# Nanobody variants against a Thermoprotei lipoate–protein ligase

The target was a lipoate–protein ligase from Thermoprotei, possibly a single domain of the enzyme. The site comprised several β-strands and adjoining loops.

Target sequence: MVKCSSIRRLSGGKTVKVDLEVFDEEIKEIVISGDFFLYPEEYIHTIESELRGRKISEVTKILNTFKDRVEVVGASIEEFAEAISDAYNSCVSG

Starting nanobody sequence: QVQLQESGGGLVQAGGSLRLSCAASGSLPDDVFMGWYRQAPGKQREFVAISDDDTTLYAGSVKGRFTISRDNAKNTVYLQMNSLEPEDTAVYYCNVWQTFLHYWGQGTQVTVSA

The two are predicted to dock like this:
């Protein structure tokens, strides 16, 4: 079990933070936070829940299923995926 | 430290209009979200509208009737509320979202009579 994190400053000035716990490339826990806005607001927990138990390689596919289900302002679904990749890569290099 | 002061609430008949204002003290970056939530008696606080430098978003129940706008020079956000309905009766709260912190105002009462 490895704890990974990233903080990513986006081109629009917003910040996305990802906290991961991973084992064997599988997400055991994830928290996505920051000063972006997501509506409906509870869907951040739904996103986190659907990513638990998944491999890092599946993240983009799963996140893309949310493009029709949520509105995100100040960030994008692609930027969430990039922030998750950044967090995972911080563990791999260490 | 950010302090928020709402104004513009009051009593209005259905079909009427009100304009709410919220002034923020202190220096705010242009890219923070400023917005409005509301809470009716016995209900949870609900999202109304939010704005940053380039983007606005509205709750479905108010879209087309409410307009958020922002004056960055005055650190002030406005909510123009048109075609008011009794269901819009609530305390309206100004909100600023910066990084991981929300700042809230004290609220201003809006009452829409039939």
């Amino acid at each position: 079990m490895v704890k990974c994190s990233s903080i990513r400053r986006l081109s629009g000035g917003k910040t996305v933070k990802v906290d991961l716990e991973v084992f064997d490339e599988e997400i055991k826990e994830i928290v996505i936070s920051g000063d972006f806005f997501l509506y409906p607001e509870e869907y951040i927990h739904t996103i986190e829940s659907e990513l638990r138990g998944r491999k890092i390689s599946e993240v983009t596919k799963i996140l893309n299923t949310f493009k029709d289900r949520v509105e995100v302002v100040g960030a994008s679904i692609e930027e969430f995926a990039e922030a998750i990749s950044d967090a995972y890569n911080s563990c791999v290099s260490g | 430290q950010v302090q928020l002061q709402e104004s513009g609430g009051g009593l209005v008949q259905a079909g009427g209009s009100l304009r709410l204002s919220c002034a923020a003290s202190g220096s705010l970056p242009d890219d923070v979200f400023m917005g409005w939530y509301r809470q009716a008696p016995g209900k949870q606080r609900e999202f109304v509208a939010i704005s940053d430098d380039d983007t606005t978003l509205y709750a479905g129940s108010v879209k087309g009737r409410f307009t958020i706008s922002r004056d960055n020079a005055k650190n002030t956000v406005y909510l123009q509320m048109n075609s008011l309905e009794p269901e819009d009766t609530a305390v309206y709260y100004c909100n600023v979202w910066q990084t991981f912190l929300h700042y809230w105002g004290q609220g201003t009462q809006v009452t829409v009579s039939a």

Every structure and outcome here came from prediction, and no affinity was measured. Residues were numbered sequentially along each chain, without an antibody numbering scheme. Each variant was made from and compared with the template, the best design up to that point. Mutated residues belonged to the binder, which initially had no reliably modelled binding mode.

## Leucine in place of Phe33, proline in place of Leu57, asparagine in place of Thr99

Of template and variant, the template was the better predicted binder. The mutations spanned all three binding loops (CDR1, CDR2 and CDR3), but neither design docked convincingly, so contacts offered no explanation.

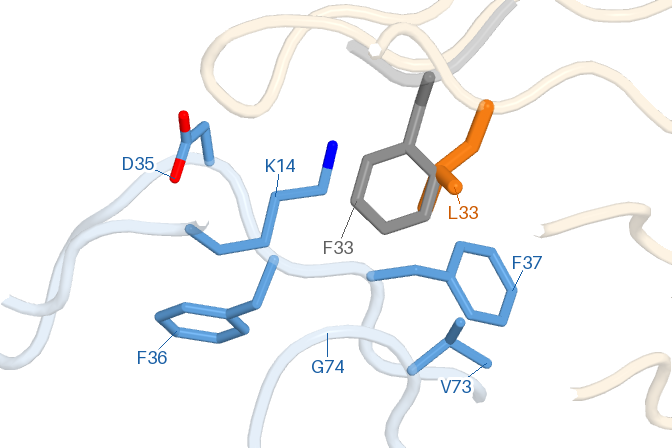
Leucine (orange) in place of Phe33 (gray), with target residues in blue, including Lys14, Phe36 and Val73. In every panel, a dashed line is a polar contact in that particular model; only those that persist from model to model count as bonds in the text.

## Alanine in place of Val32, isoleucine in place of Leu57

The variant's interface was predicted to bind worse. The mutations shortened a CDR1 side chain and added β-branching in CDR2, while the binding mode remained unresolved.

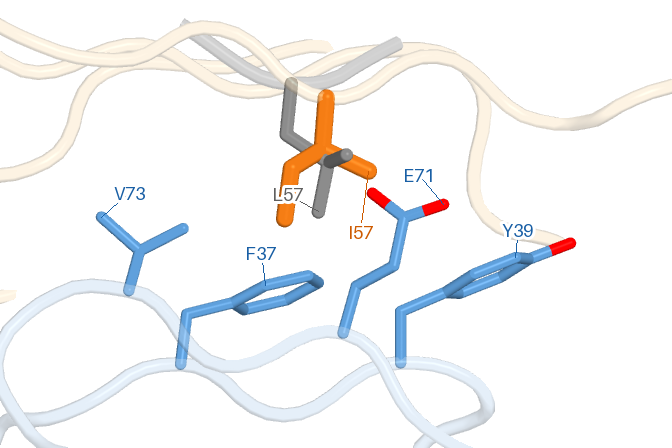
Isoleucine in place of Leu57, with target Phe37, Tyr39, Glu71 and Val73.

## Arginine in place of Gln98

This variant was predicted to bind more strongly and became the template. A defined complex emerged, in which Arg98 of CDR3 formed a salt bridge with target Asp35 and a hydrogen bond to the target's Gly13 backbone. The long, cationic side chain probably helped anchor the loop.

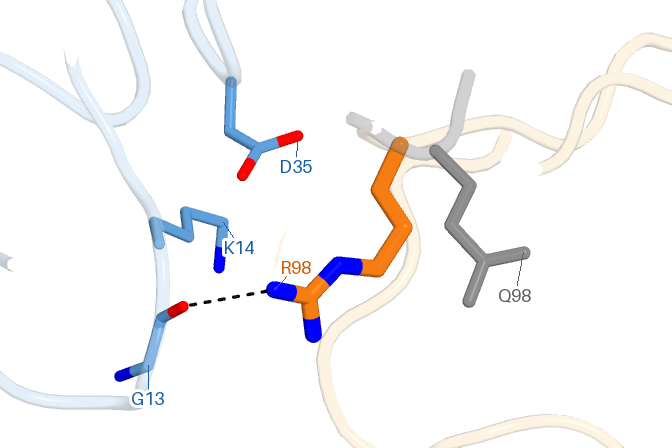
Arginine in place of Gln98, with target Gly13, Lys14 and Asp35.

## Tryptophan in place of Phe33, tyrosine in place of Asp52 and Trp97, serine in place of Arg98

Modelled binding was far looser, and the complex lost its definition. In the template, Phe33 and Trp97 had both rested against target Phe36, and Asp52 of CDR2 against target Val73. Serine removed the charge that had paired with target Asp35, although the other mutations could also have contributed.

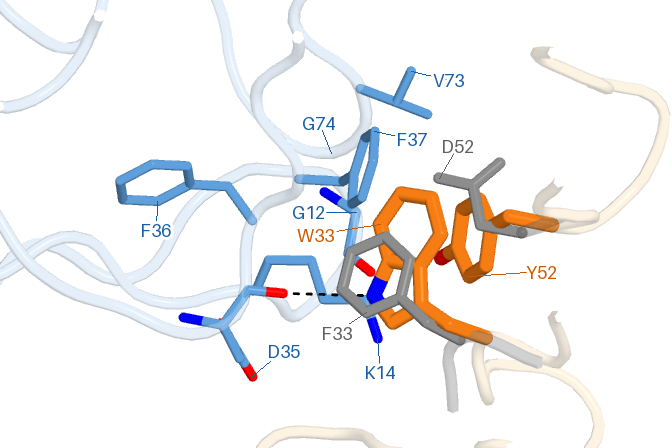
Tryptophan in place of Phe33 and tyrosine in place of Asp52, with target Lys14, Phe36 and Val73.

## Leucine in place of Ile50, glycine in place of Asp52, lysine in place of Arg98, tyrosine in place of Thr99

The template was again the better predicted binder, and the variant had no dependable placement. Ile50 had contacted target Phe37, and Thr99 had hydrogen-bonded to target Asp35. Keeping a positive charge at position 98 was insufficient in this combination.

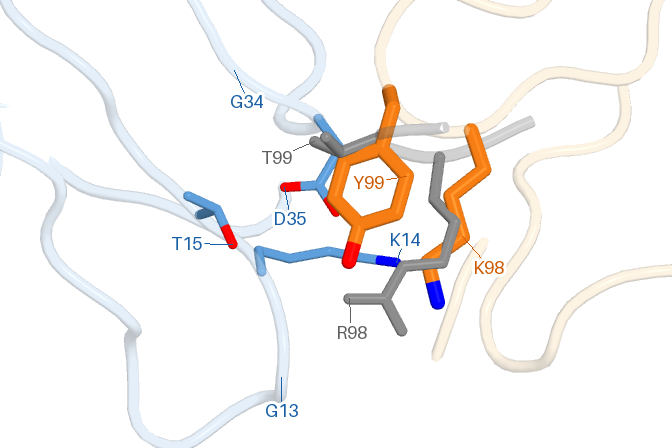
Tyrosine in place of Thr99 and lysine in place of Arg98, with target Gly13, Lys14 and Asp35.

## Asparagine in place of Asp31, leucine in place of Phe33, lysine in place of Trp97, glutamine in place of Arg98

The predicted interface bound better, and all four mutations were carried forward. Asn31 kept a backbone hydrogen bond to target Lys14 and added a bond to the target's Gly12 backbone. Leu33 lay against target Lys14, Phe36 and Phe37, and Lys97 against target Asp35 and Phe37.

The restored Gln98 only grazed target Asp35, so arginine was dispensable here. Binder Asp52 left target Val73 and now formed a salt bridge with target Lys14. No single mutation could be credited.

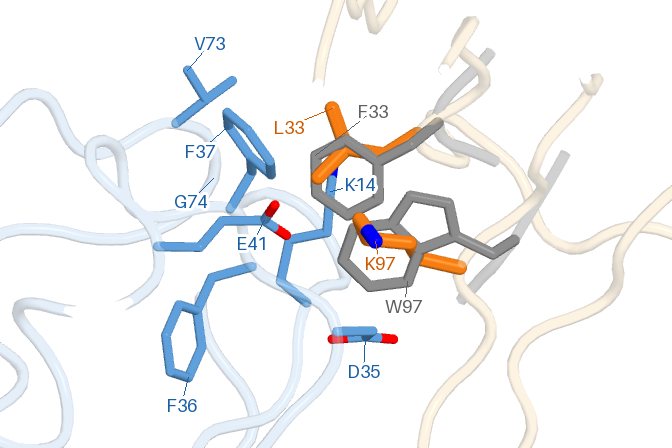
Leucine in place of Phe33 and lysine in place of Trp97, with target Lys14, Asp35, Phe36 and Phe37.

## Asparagine in place of Asp52

The variant was predicted to bind much less strongly. The salt bridge with target Lys14 disappeared, leaving Asn52 in marginal contact with target Val73, and new CDR3 contacts did not compensate. Because the two side chains are similar in size, the missing charge was the likely cause.

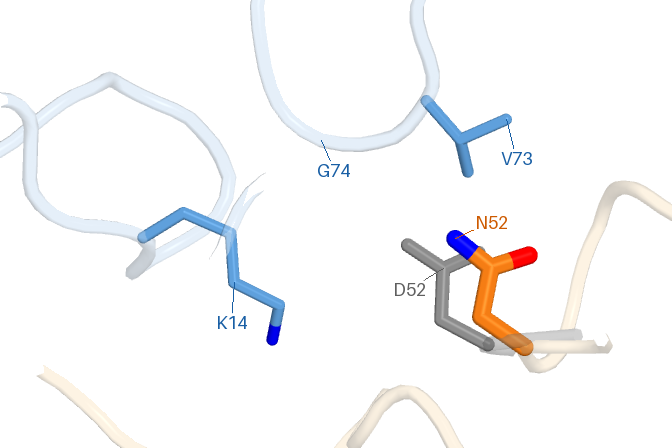
Asparagine in place of Asp52, with target Lys14, Val73 and Gly74.

## Histidine in place of Leu33, serine in place of Asp52, histidine in place of Leu57, isoleucine in place of Thr99

Predicted binding was far looser, with no credible docking. The mutations removed the partner of target Lys14 and made two hydrophobic positions more polar, including Leu57, which had covered target Phe37, Tyr39, Glu71 and Val73. Their effects could not be separated.

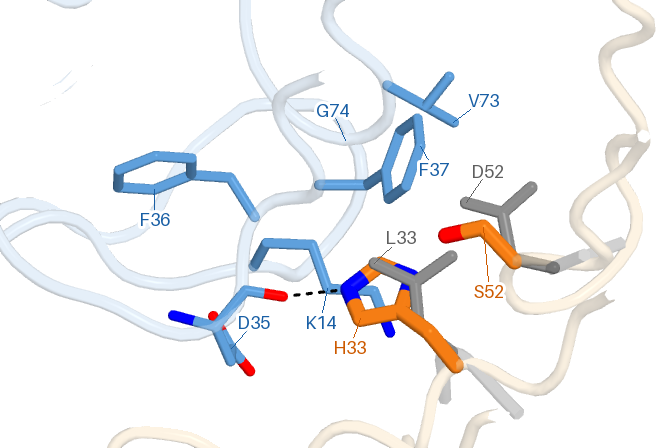
Histidine in place of Leu33 and serine in place of Asp52, with target Lys14, Phe36 and Phe37.

## Proline in place of Ile50, lysine in place of Thr55, tyrosine in place of Thr99

The variant was the better predicted binder and became the template. Pro50 retained the contact with target Phe37. Lys55 in CDR2 stayed against target Val73 and added a salt bridge with target Glu71.

Tyr99 kept the backbone bond to target Asp35 and exchanged packing against target Thr15 for packing and main-chain hydrogen bonding with target Gly13, whose lack of a side chain may have left room for the ring. Binder Asn31 switched from target Gly12 to Ser11. The gain belonged to the set as a whole.

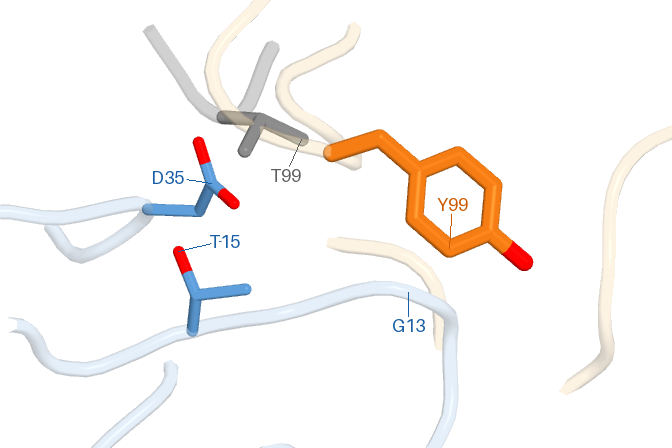
Tyrosine in place of Thr99, with target Gly13, Thr15 and Asp35.

## Isoleucine in place of Leu33, methionine in place of Pro50, isoleucine in place of Phe100

The modelled interface bound far worse, and the binder shifted. Met50 still reached target Phe37, but Ile33 only brushed the surface that leucine had covered. Phe100 in CDR3 had lain across target Ile7, Thr15 and Lys17 with a backbone bond to target Asp35, whereas Ile100 met only target Gly34. The salt bridge to target Glu71 also broke.

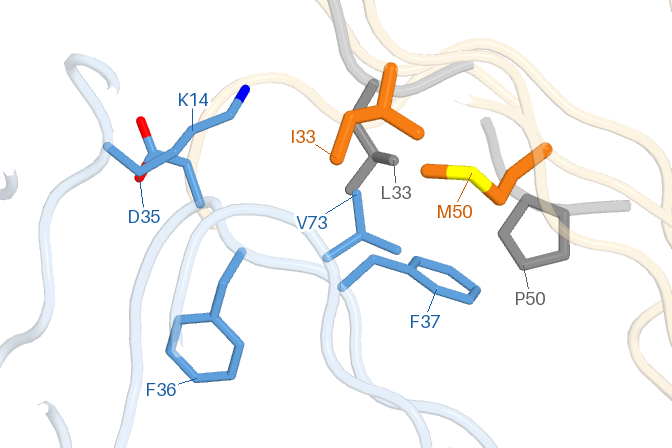
Isoleucine in place of Leu33 and methionine in place of Pro50, with target Lys14, Phe36 and Phe37 and the template overlaid on the new pose.

## Phenylalanine in place of Leu33, threonine in place of Lys55, isoleucine in place of Phe100

This variant was expected to bind much less strongly, again from a shifted position. Phe33 preserved leucine's contacts, but Thr55 could not form the salt bridge with target Glu71, and Ile100 lost both the packing and the backbone bond of phenylalanine.

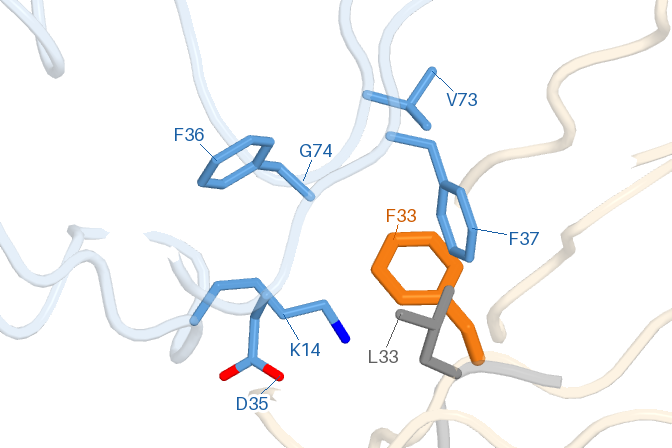
Phenylalanine in place of Leu33, with target Lys14, Phe36 and Val73 and the template overlaid on the new pose.

## Alanine in place of Asp52, isoleucine in place of Phe100

Computed binding was far looser. Ala52 gave up the salt bridge with target Lys14, and binder Asp53 took it over without rescuing the variant. Ile100 merely skimmed target Ser33. Its β-branching may have suited this site poorly, although isoleucine was never tested alone.

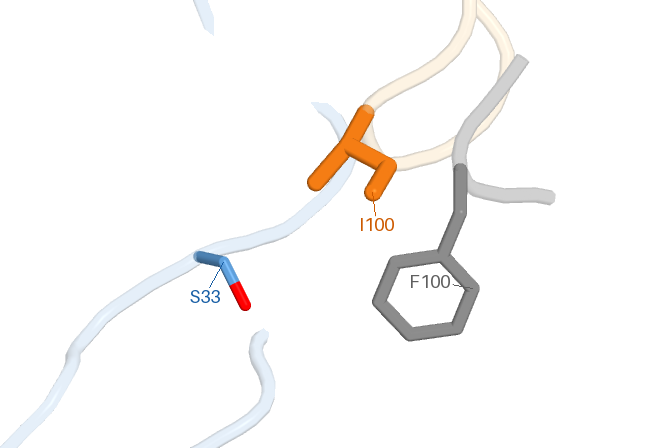
Isoleucine in place of Phe100, with target Ser33 and the template overlaid on the new pose.

## Histidine in place of Lys97

Neither design was clearly the better predicted binder, and the template was kept. Lys97 had made little contact with target Asp35, whereas histidine packed against it and hydrogen-bonded to it. These added contacts brought no evident benefit.

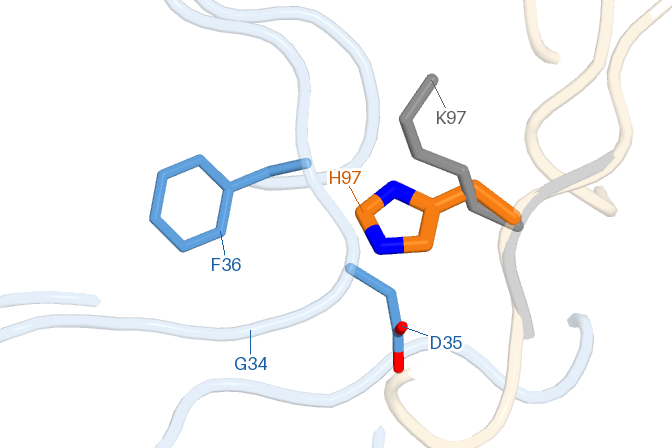
Histidine in place of Lys97, with target Gly34, Asp35 and Phe36.

## Phenylalanine in place of Leu57

The interface was predicted to bind far worse. Phe57 kept contact with target Tyr39 and Glu71 and reached Val73, but lost target Phe37. Binder Asn31 also lost its bond to target Ser11. The larger, flat ring probably fitted less well than leucine.

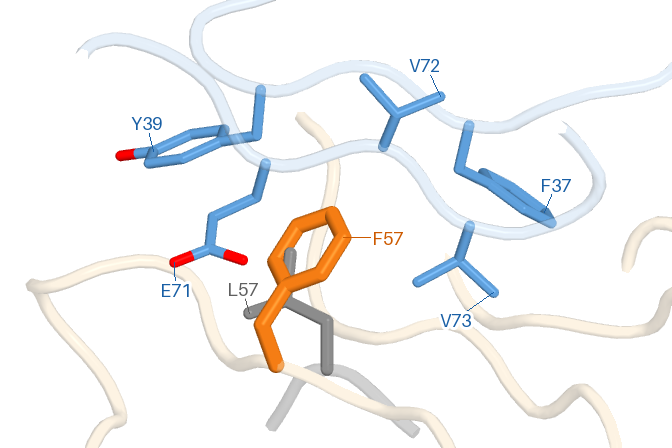
Phenylalanine in place of Leu57, with target Phe37, Tyr39, Glu71 and Val73.

## Serine in place of Pro50 and Leu57, tyrosine in place of Phe100

The variant was predicted to bind much less strongly and could not be placed reliably. Both serines replaced nonpolar contacts with target Phe37, a plausible cause, although the added hydroxyl at position 100 may also have mattered.

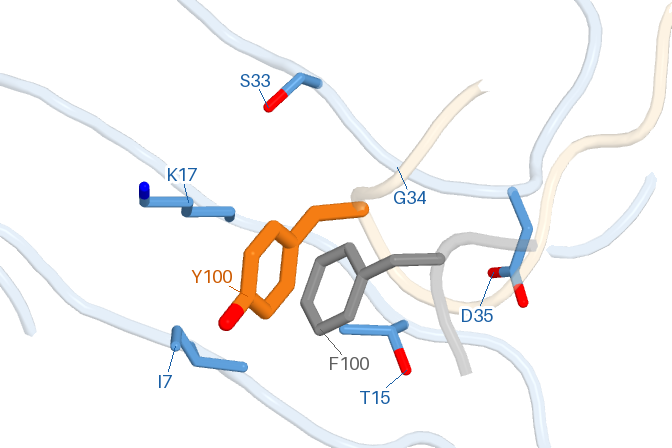
Tyrosine in place of Phe100, with target Ile7, Thr15, Lys17 and Asp35.

## Asparagine in place of Val32, leucine in place of Phe100

Modelled binding was tighter, and both mutations were carried forward. Asn32, like valine, scarcely reached target Gly12. Leu100 released target Ile7 but, unlike isoleucine, preserved the packing against target Thr15 and Lys17 and the backbone bond to Asp35. New hydrogen bonds joined binder Lys55 to the target's Val72 backbone and binder His102 to target Asp35. Either mutation could have produced the gain.

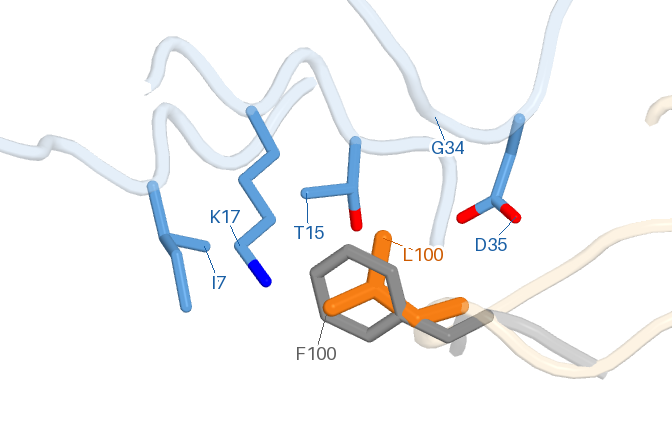
Leucine in place of Phe100, with target Ile7, Thr15, Lys17 and Asp35.

## Threonine in place of Leu33, leucine in place of Gln98

The template was by far the better predicted binder, and the variant's placement was uncertain. Leu33 had contacted target Lys14, Phe36, Val73 and Gly74, and Gln98 had rested against target Gly13. Threonine may have been too small and polar for its patch, but its effect was not isolated.

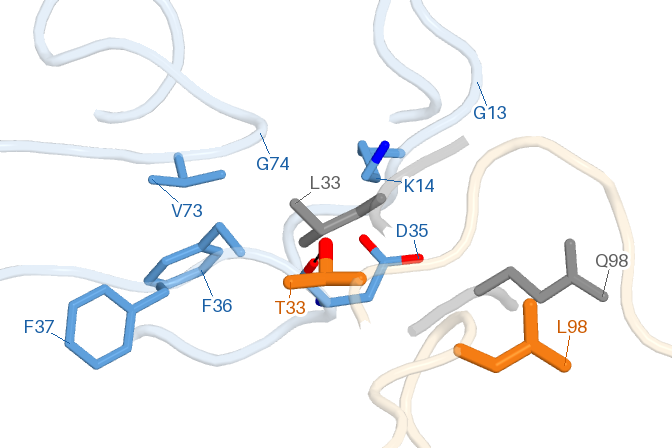
Threonine in place of Leu33 and leucine in place of Gln98, with target Gly13, Lys14, Phe36 and Val73.

## Leucine in place of Pro29, serine in place of Asp52

The predicted interface bound worse. Leu29 in CDR1 contacted target Gly12 as proline had. Ser52 reduced the salt bridge with target Lys14 to a hydrogen bond, probably an incomplete substitute, and binder His102 lost its bond to target Asp35.

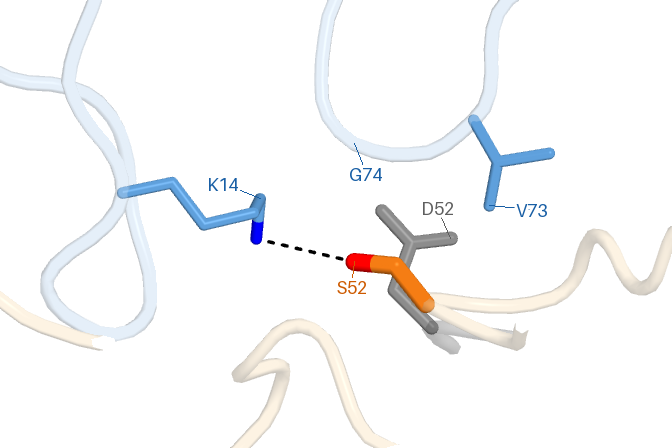
Serine in place of Asp52, with target Lys14, Val73 and Gly74.

## Final design and the preferences of the site

The best design was the template that had acquired Asn32 and Leu100. It had a confidently modelled interface and was predicted to bind far better than the starting nanobody.

Final sequence: QVQLQESGGGLVQAGGSLRLSCAASGSLPDNNLMGWYRQAPGKQREFVAPSDDDKTLYAGSVKGRFTISRDNAKNTVYLQMNSLEPEDTAVYYCNVKQYLLHYWGQGTQVTVSA

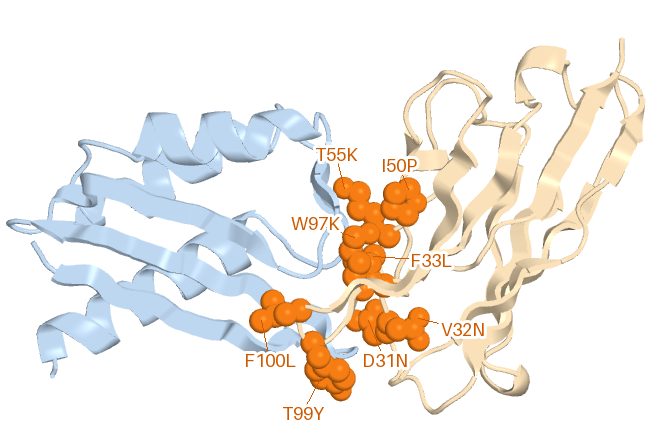
The final complex, with the target pale blue, the binder pale orange and side chains differing from the start as orange spheres.

The predictions favored two complementary charges in CDR2: aspartate at 52 for target Lys14 and, on less direct evidence, lysine at 55 for target Glu71. They also favored nonpolar packing, with leucine at 33 against target Phe36 and Val73, and leucine at 57 against target Phe37 and Tyr39. Binder Pro50 and the framework residues Tyr37 and Phe47 added cover for target Phe37.

In the favored arrangement, backbone hydrogen bonds ran from binder Asp30 and Asn31 to target Gly12 and Lys14, and from binder Tyr99 and Leu100 to target Asp35. Tyr99 also engaged target Gly13, while position 100 needed a hydrophobic side chain able to lie against target Thr15 and Lys17. Position 97 accepted lysine or histidine.

The clearest changes to avoid were neutralizing Asp52 and placing phenylalanine at 57. Isoleucine at 100 and polar residues at 33 or 57 were also disfavored in the predictions, although they were only tested alongside other mutations.